A methionine lay at the centre of the binding site on small ribosomal subunit protein uS7, on a helix running from charged residues at one end to phenylalanines at the other, beside a stretch of strand.

The target sequence was: MPRRREVPKRDVLPDPKFGSVELTKFMNVLMIDGKKSVAERIVYGALEQIEKKTGKVAIEVFNEAIANAKPIVEVKSRRVGGANYQVPVEVRPSRRLALAMRWVRDAARKRGEKSMDLRLAGELIDASEGRGGALKKREEVHRMAEANKAFSHFRF

The starting minibinder, of 91 residues, was: SEELKRRLFREFRRLQRKYKKADKMDLKELEKLNNQIVKLAYRMVEELDVEEPEVSKALDIMYKYSKVLQKKMIKKAKEEAEEEDEDEDNQ

Backbone model:
């Protein structure tokens, strides 16, 4: 059987309008059936709505929204002494970003605005201001970790 | 969906009934129950609207259950270690 090999990672290109690698990553998270052009229109449309509604620089609102939605800790099952314990662990940076983007996407999709660009704009504005569905999911994950904080360093 | 919400809350009530018997559980049973509670809590976070009062309340209860169950697991594991030391002393 072949040995596990390190696969070269492909760089995600910056988006053409803002030069943001994270914006491109978010377009990929939003994409359905490989339709990147649809995801791009939704994201750029949302950024236009953010500027229109708030007067703020849209890419800064996006960055703040994602930063606010990133979880720091979560619980994971760890086997210690023949039993599984639910132990709080720090979330790796790449997973923090992935979870934040997924929660923003999912929260936006559940919003009541008429189109996805309006839904995404509303969620990003809310998240940048410390509220919204994505941040509520982050809060719940942190509360589970906090409930198990005493077990962070426990060995058996 | 409303159907999924009903299924998850049925599971929640089932786990609450098991939790009432936690004082009688051995370490393995406590582990299994705690794993089921944490799994259900995260599934509710993913699948349901966490701002709904009934969802938020169920999550609060499950967070408290997990804390109590893991304290019981640690206490039971310590008691089992002390019993092993006592048996060695009697030999």
């Amino acid at each position: 059987m072949p040995r596990r090999r390190e696969v070269p990672k492909r760089d995600v290109l910056p988006d053409p309008k803002f030069g943001s690698v994270e914006l491109t990553k978010f377009m990929n998270v939003l994409m359905i059936d490989g339709k990147k052009s649809v995801a791009e229109r939704i994201v750029y449309g949302a950024l236009e709505q953010i500027e229109k509604k708030t007067g703020k620089v849209a890419i800064e609102v996006f960055n703040e929204a994602i930063a606010n939605a990133k979880p720091i800790v979560e619980v994971k099952s760890r086997r210690v002494g023949g039993a599984n314990y639910q132990v709080p662990v720090e979330v790796r940076p790449s997973r923090r970003l992935a979870l934040a983007m997924r929660w923003v996407r999912d929260a936006a999709r559940k919003r009541g605005e008429k189109s996805m660009d309006l839904r995404l704009a509303g969620e990003l504005i809310d998240a940048s201001e410390g509220r919204g569905g994505a941040l509520k999911k982050r809060e719940e994950v942190h509360r589970m970790a906090e409930a198990n904080k005493a077990f962070s360093h426990f060995r058996f | 969906s409303e159907e999924l919400k009903r299924r998850l809350f049925r599971e929640f009530r089932r786990l609450q009934r098991k939790y009432k018997k936690a004082d009688k559980m051995d370490l393995k049973e406590l582990e299994k129950l705690n794993n089921q509670i944490v799994k259900l809590a995260y599934r509710m976070v993913e699948e349901l609207d966490v701002e709904e009062p009934e969802v938020s309340k169920a999550l609060d209860i499950m967070y408290k259950y997990s804390k109590v169950l893991q304290k019981k697991m640690i206490k039971k594991a310590k008691e089992e270690a002390e019993e092993e030391d006592e048996d060695e002393d009697n030999q």

Binder helices 2 and 3 met that methionine, target M144, and the loop between them reached target K136. All structures were computed, and effects on binding were judged by a model's score rather than measured.

The first step was V50M, at a loop valine that touched target K136 and E140. Computed binding stayed level, and the starting design remained the running best. Methionine kept target K136 and exchanged E140 for K137, apparently an even trade.

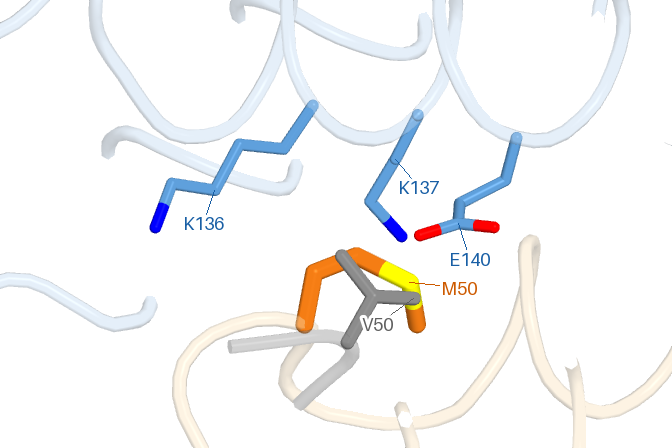
V50M is shown with the old side chain gray, the new one orange, and target K136, K137 and E140 blue. Each close-up shows one of several predicted models, with close polar atoms joined by dashes; the text follows the consensus of the predictions, so the two can differ.

L59V/Y63W altered helix 3, where leucine rested on target E140 and tyrosine contacted E140, R143 and M144. The pair was far inferior by the score and was discarded. Most contacts survived, but tryptophan lacked tyrosine's hydrogen bond to the target E140 backbone. That loss or the altered side-chain sizes may have been responsible.

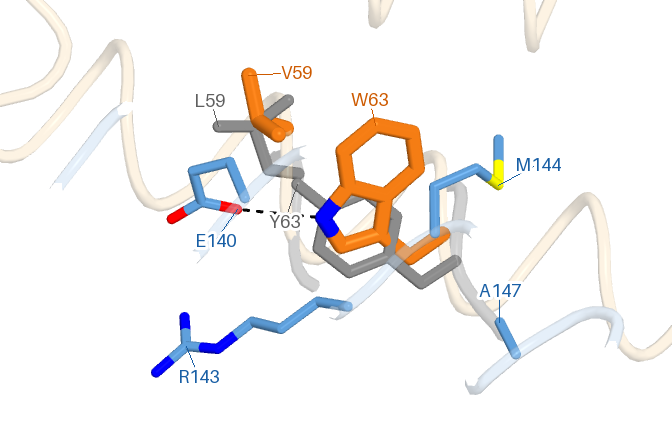
L59V/Y63W is shown with target E140, R143, M144 and A147.

A41Q lengthened a helix 2 residue that only grazed target M144. Computed binding went up, making this the running best. Glutamine lay against the methionine, probably filling space that alanine left open, although neighbouring contacts shifted too.

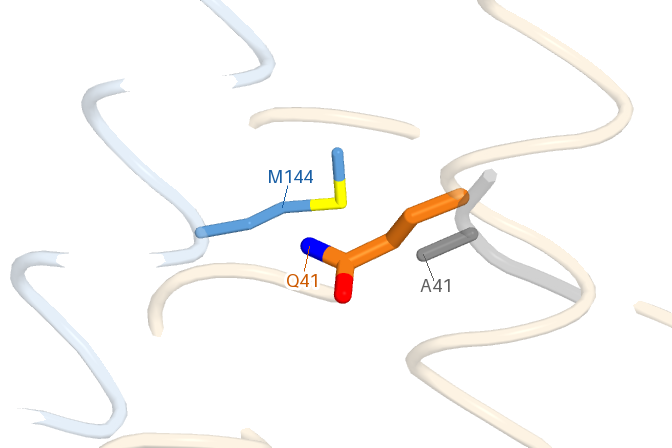
A41Q is shown beside target M144.

Q41Y then replaced that glutamine on target M144 with an aromatic residue. The edit was predicted to improve binding and was kept. Tyrosine retained the methionine contact, lay against target E140 and hydrogen-bonded to its side chain and backbone, while binder V38 gained contact with target V75 and M144. The benefit may have come from this wider adjustment as much as from the ring.

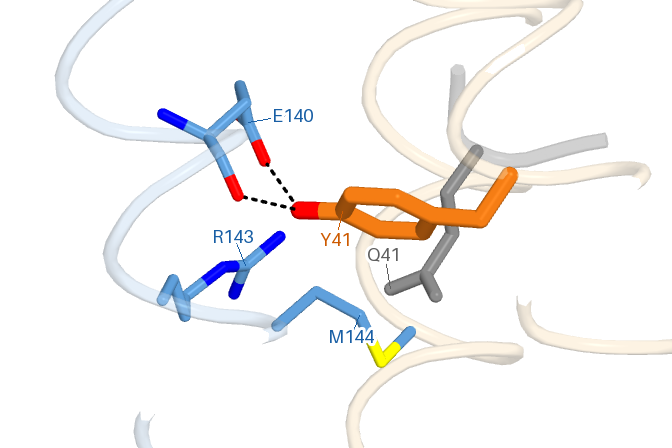
Q41Y is shown with target E140, R143 and M144.

N35T changed an asparagine that hydrogen-bonded to target Q86 and the N84 backbone. The score hardly moved, so asparagine stayed. Threonine lost the backbone bond but still engaged target Q86, which perhaps sufficed.

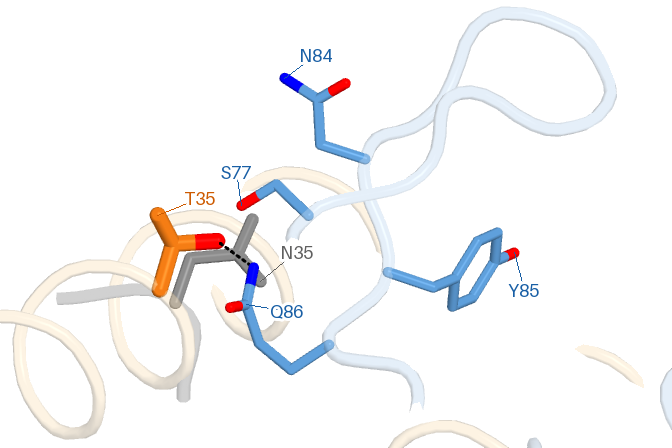
N35T is shown near target N84, Y85 and Q86.

Y63D/Q70S shortened a tyrosine touching target R143, E146 and A147 and a glutamine bonded to target N148 and the F151 backbone. Computed binding went down, and neither edit was retained. Aspartate reached only target R143, while serine touched F151 and bonded to the A147 backbone but lost N148. Reduced coverage at either position could explain the decline.

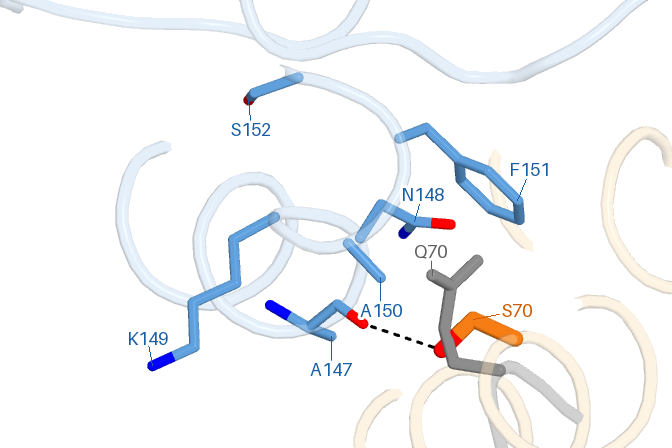
Q70S is shown with target A147, N148 and F151.

In V38T/V50A, the first valine had contacted target V75, Q86 and M144, and the second target K136 and K137. This variant was inferior by the score and was set aside. Threonine lost target M144 and alanine lost K137, suggesting a cost to removing nonpolar surface, though neither edit was tested alone.

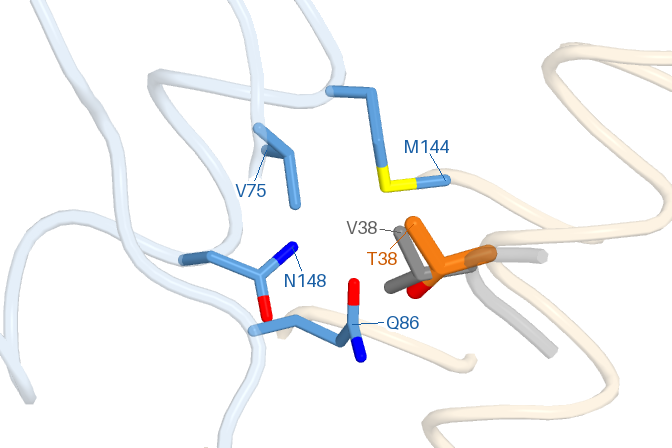
V38T is shown among target V75, Q86, M144 and N148.

A77M enlarged a helix 3 alanine lying against target F154. Predicted binding was essentially unchanged, and the edit was dropped. Methionine also reached target Y85 and F151, so the contacts did not explain the absence of a gain.

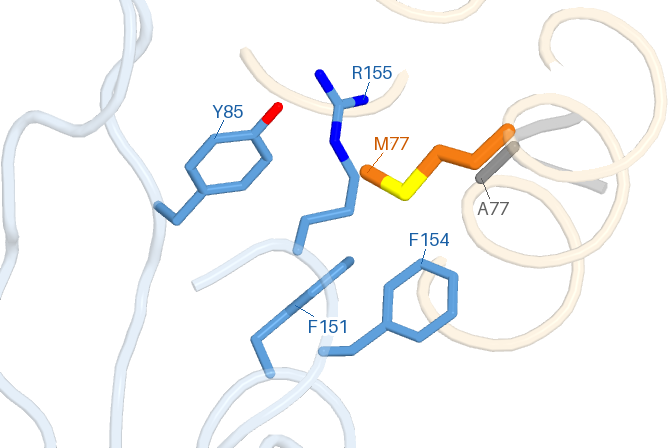
A77M is shown with target Y85, F151 and F154.

D49A removed a loop carboxylate that formed a salt bridge with target K110. The variant scored about the same as the running best and did not replace it. Alanine still touched the lysine, and the charge pair probably contributed little, as is common where water competes.

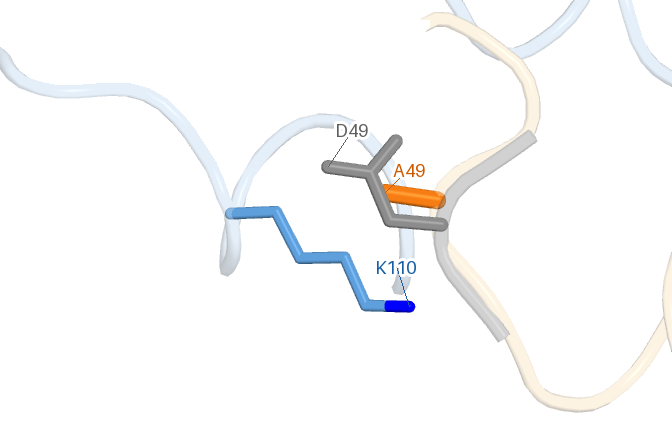
D49A is shown beside target K110.

Y42F/E46F removed polar groups from helix 2. Tyrosine had touched target M144 and bonded to the V75 and V141 backbones, while glutamate had engaged target R102, W103 and K137. Computed binding went down sharply, and the pair was rejected. Binder F42 kept most of the packing without the hydrogen bonds, and F46 touched only target W103. Nonpolar contact apparently could not replace the polar interactions.

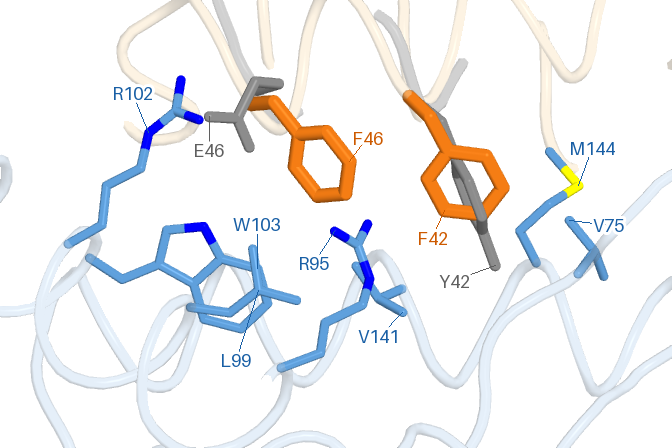
Y42F/E46F is shown with target V75, R102, W103, V141 and M144.

V38I added a carbon to the valine seated against target V75, Q86 and M144. It was predicted to impair binding, so valine remained. Isoleucine touched the same residues, suggesting that its bulk fitted less well without reaching anything new.

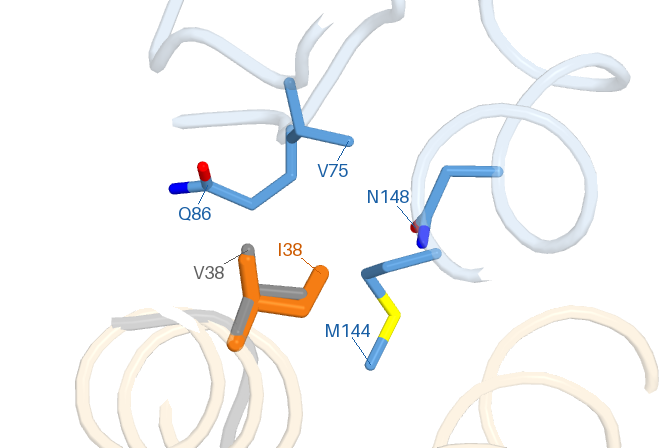
V38I is shown among target V75, Q86, M144 and N148.

E31D/D60E changed the lengths of acidic residues, the first bonded to target Y85 and the second paired with target R143. The result was inferior by the score and was not carried forward. Binder E60 preserved the salt bridge, whereas D31 left target Y85 for the N84 backbone. With charge conserved, geometry was the likelier cause.

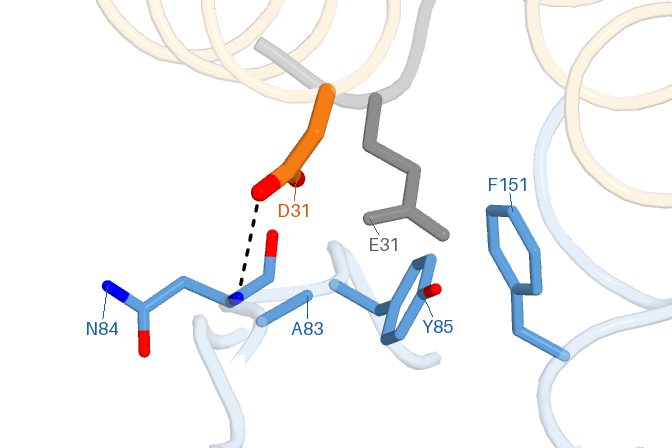
E31D is shown near target A83, N84 and Y85.

F12L/Q70N changed a helix 1 phenylalanine with no persistent target contact and the glutamine bonded to target N148 and the F151 backbone. The pair was superior by the score, and both edits entered the running best. Asparagine still bonded to target N148 and touched F151, but its backbone partner became A147. Leucine made no lasting contact. A better polar fit at binder position 70 was plausible, but an indirect effect of F12L could not be excluded.

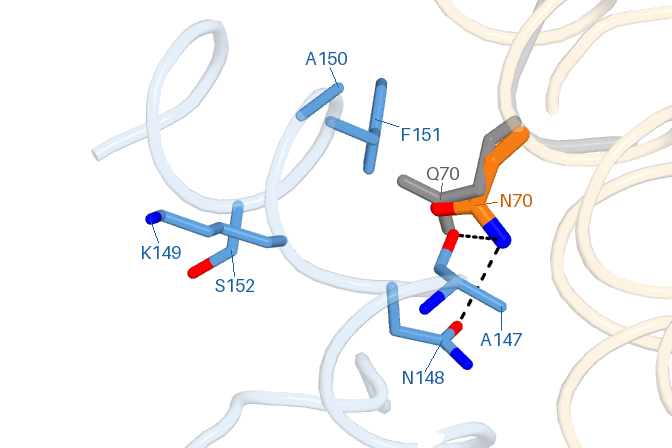
Q70N is shown with target A147, N148 and F151.

E46S shortened the glutamate that paired with target R102 and bonded through its own backbone to target K137. Computed binding held steady, and glutamate was retained. Serine kept only the backbone bond, implying that the salt bridge was dispensable. The earlier Y42F/E46F penalty therefore more likely reflected the missing tyrosine hydroxyl or the ring at binder position 46.

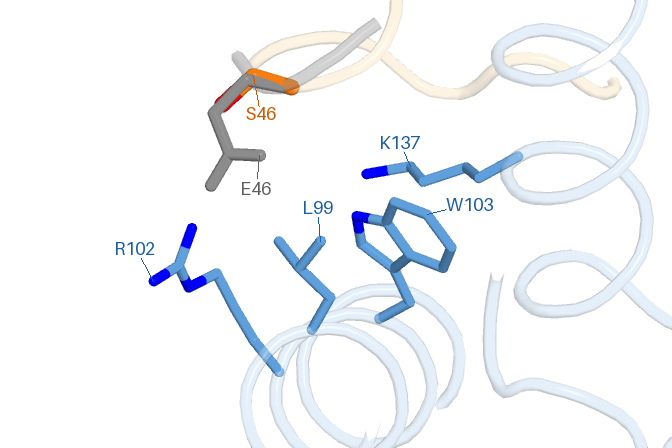
E46S is shown with target R102, W103 and K137.

S66L/K78V replaced a serine that touched target M144 and bonded to N148, along with a lysine lying on target F154. The edits were predicted to impair binding severely and were discarded. Leucine kept the methionine contact without the hydrogen bond, valine made no lasting contact, and binder N34 also lost its bond to target N148. Crowding of this polar cluster may have contributed, as may the loss of the lysine's reach.

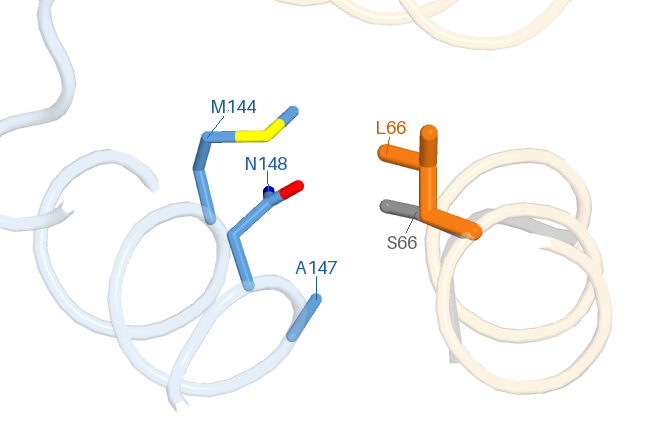
S66L is shown beside target M144, A147 and N148.

Y41S removed the ring that rested on target M144 and by now bonded to both E140 and R143. The score was little changed, and tyrosine stayed. Serine scarcely reached the methionine, so its own contacts did not explain the result. New contacts elsewhere, including binder V45 on target E140, may have compensated.

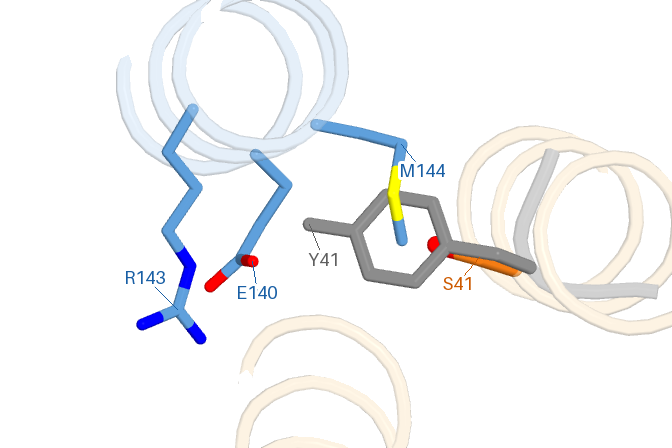
Y41S is shown with target E140, R143 and M144.

N34H/V45Q altered an asparagine bonded to target N148 and a valine resting on target K137. Computed binding went down, leaving the running best unchanged. Histidine kept the bond and added contact with target Q86 and F151, while glutamine traded packing on target K137 for a bond to its backbone. The lost packing or histidine's bulk may have outweighed these additions.

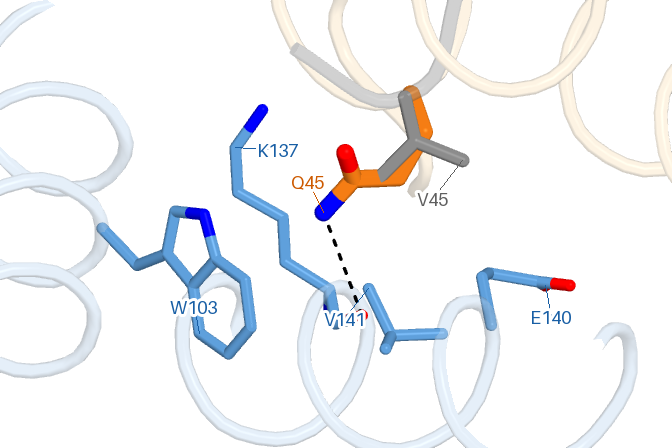
V45Q is shown with target W103, K137, E140 and V141.

M62L replaced a binder methionine that only brushed target M144. It had no appreciable effect on predicted binding and was not adopted. Leucine was similarly peripheral, which probably accounted for the tolerance.

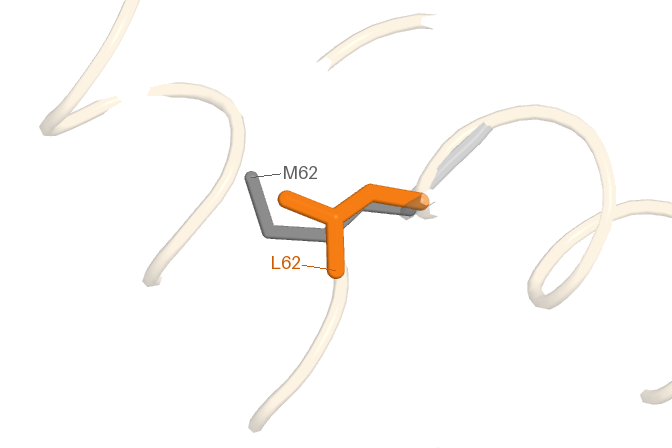
M62L is shown with no target residue near enough to be drawn.

The best design overall carried F12L/A41Y/Q70N. It was far superior to the start by the score, and its interface was predicted with confidence.

Its sequence was: SEELKRRLFRELRRLQRKYKKADKMDLKELEKLNNQIVKLYYRMVEELDVEEPEVSKALDIMYKYSKVLNKKMIKKAKEEAEEEDEDEDNQ

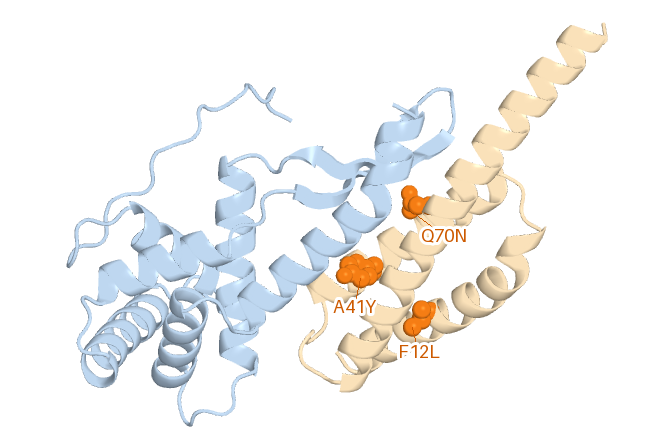
The final complex is shown with the target pale blue, the binder pale orange, and side chains differing from the start as orange spheres.

Taken together, the predictions favored close packing around target M144, bordered by hydrogen bonds. On binder helix 2, this meant valine rather than isoleucine at 38 and a tyrosine at 42 able to bond to the target backbone. Tyrosine at 41 outscored glutamine, which outscored alanine, although the later tolerance of serine suggested that the ring was not essential. On helix 3, the favored arrangement placed binder Y63 across target R143 and A147, the small polar S66 and N70 at target N148, and K78 against target F154, though the evidence for these and for Y42 came from paired edits.

The salt bridges from binder positions 46 and 49 mattered little to computed binding, and methionine at 50 or 77 offered no gain. The predictions argued chiefly against extra bulk at 38 and against combinations that put hydrophobic residues in place of hydrogen-bonding ones at 42, 46 and 66, replaced Y63, or trimmed nonpolar contact with target M144 and K137.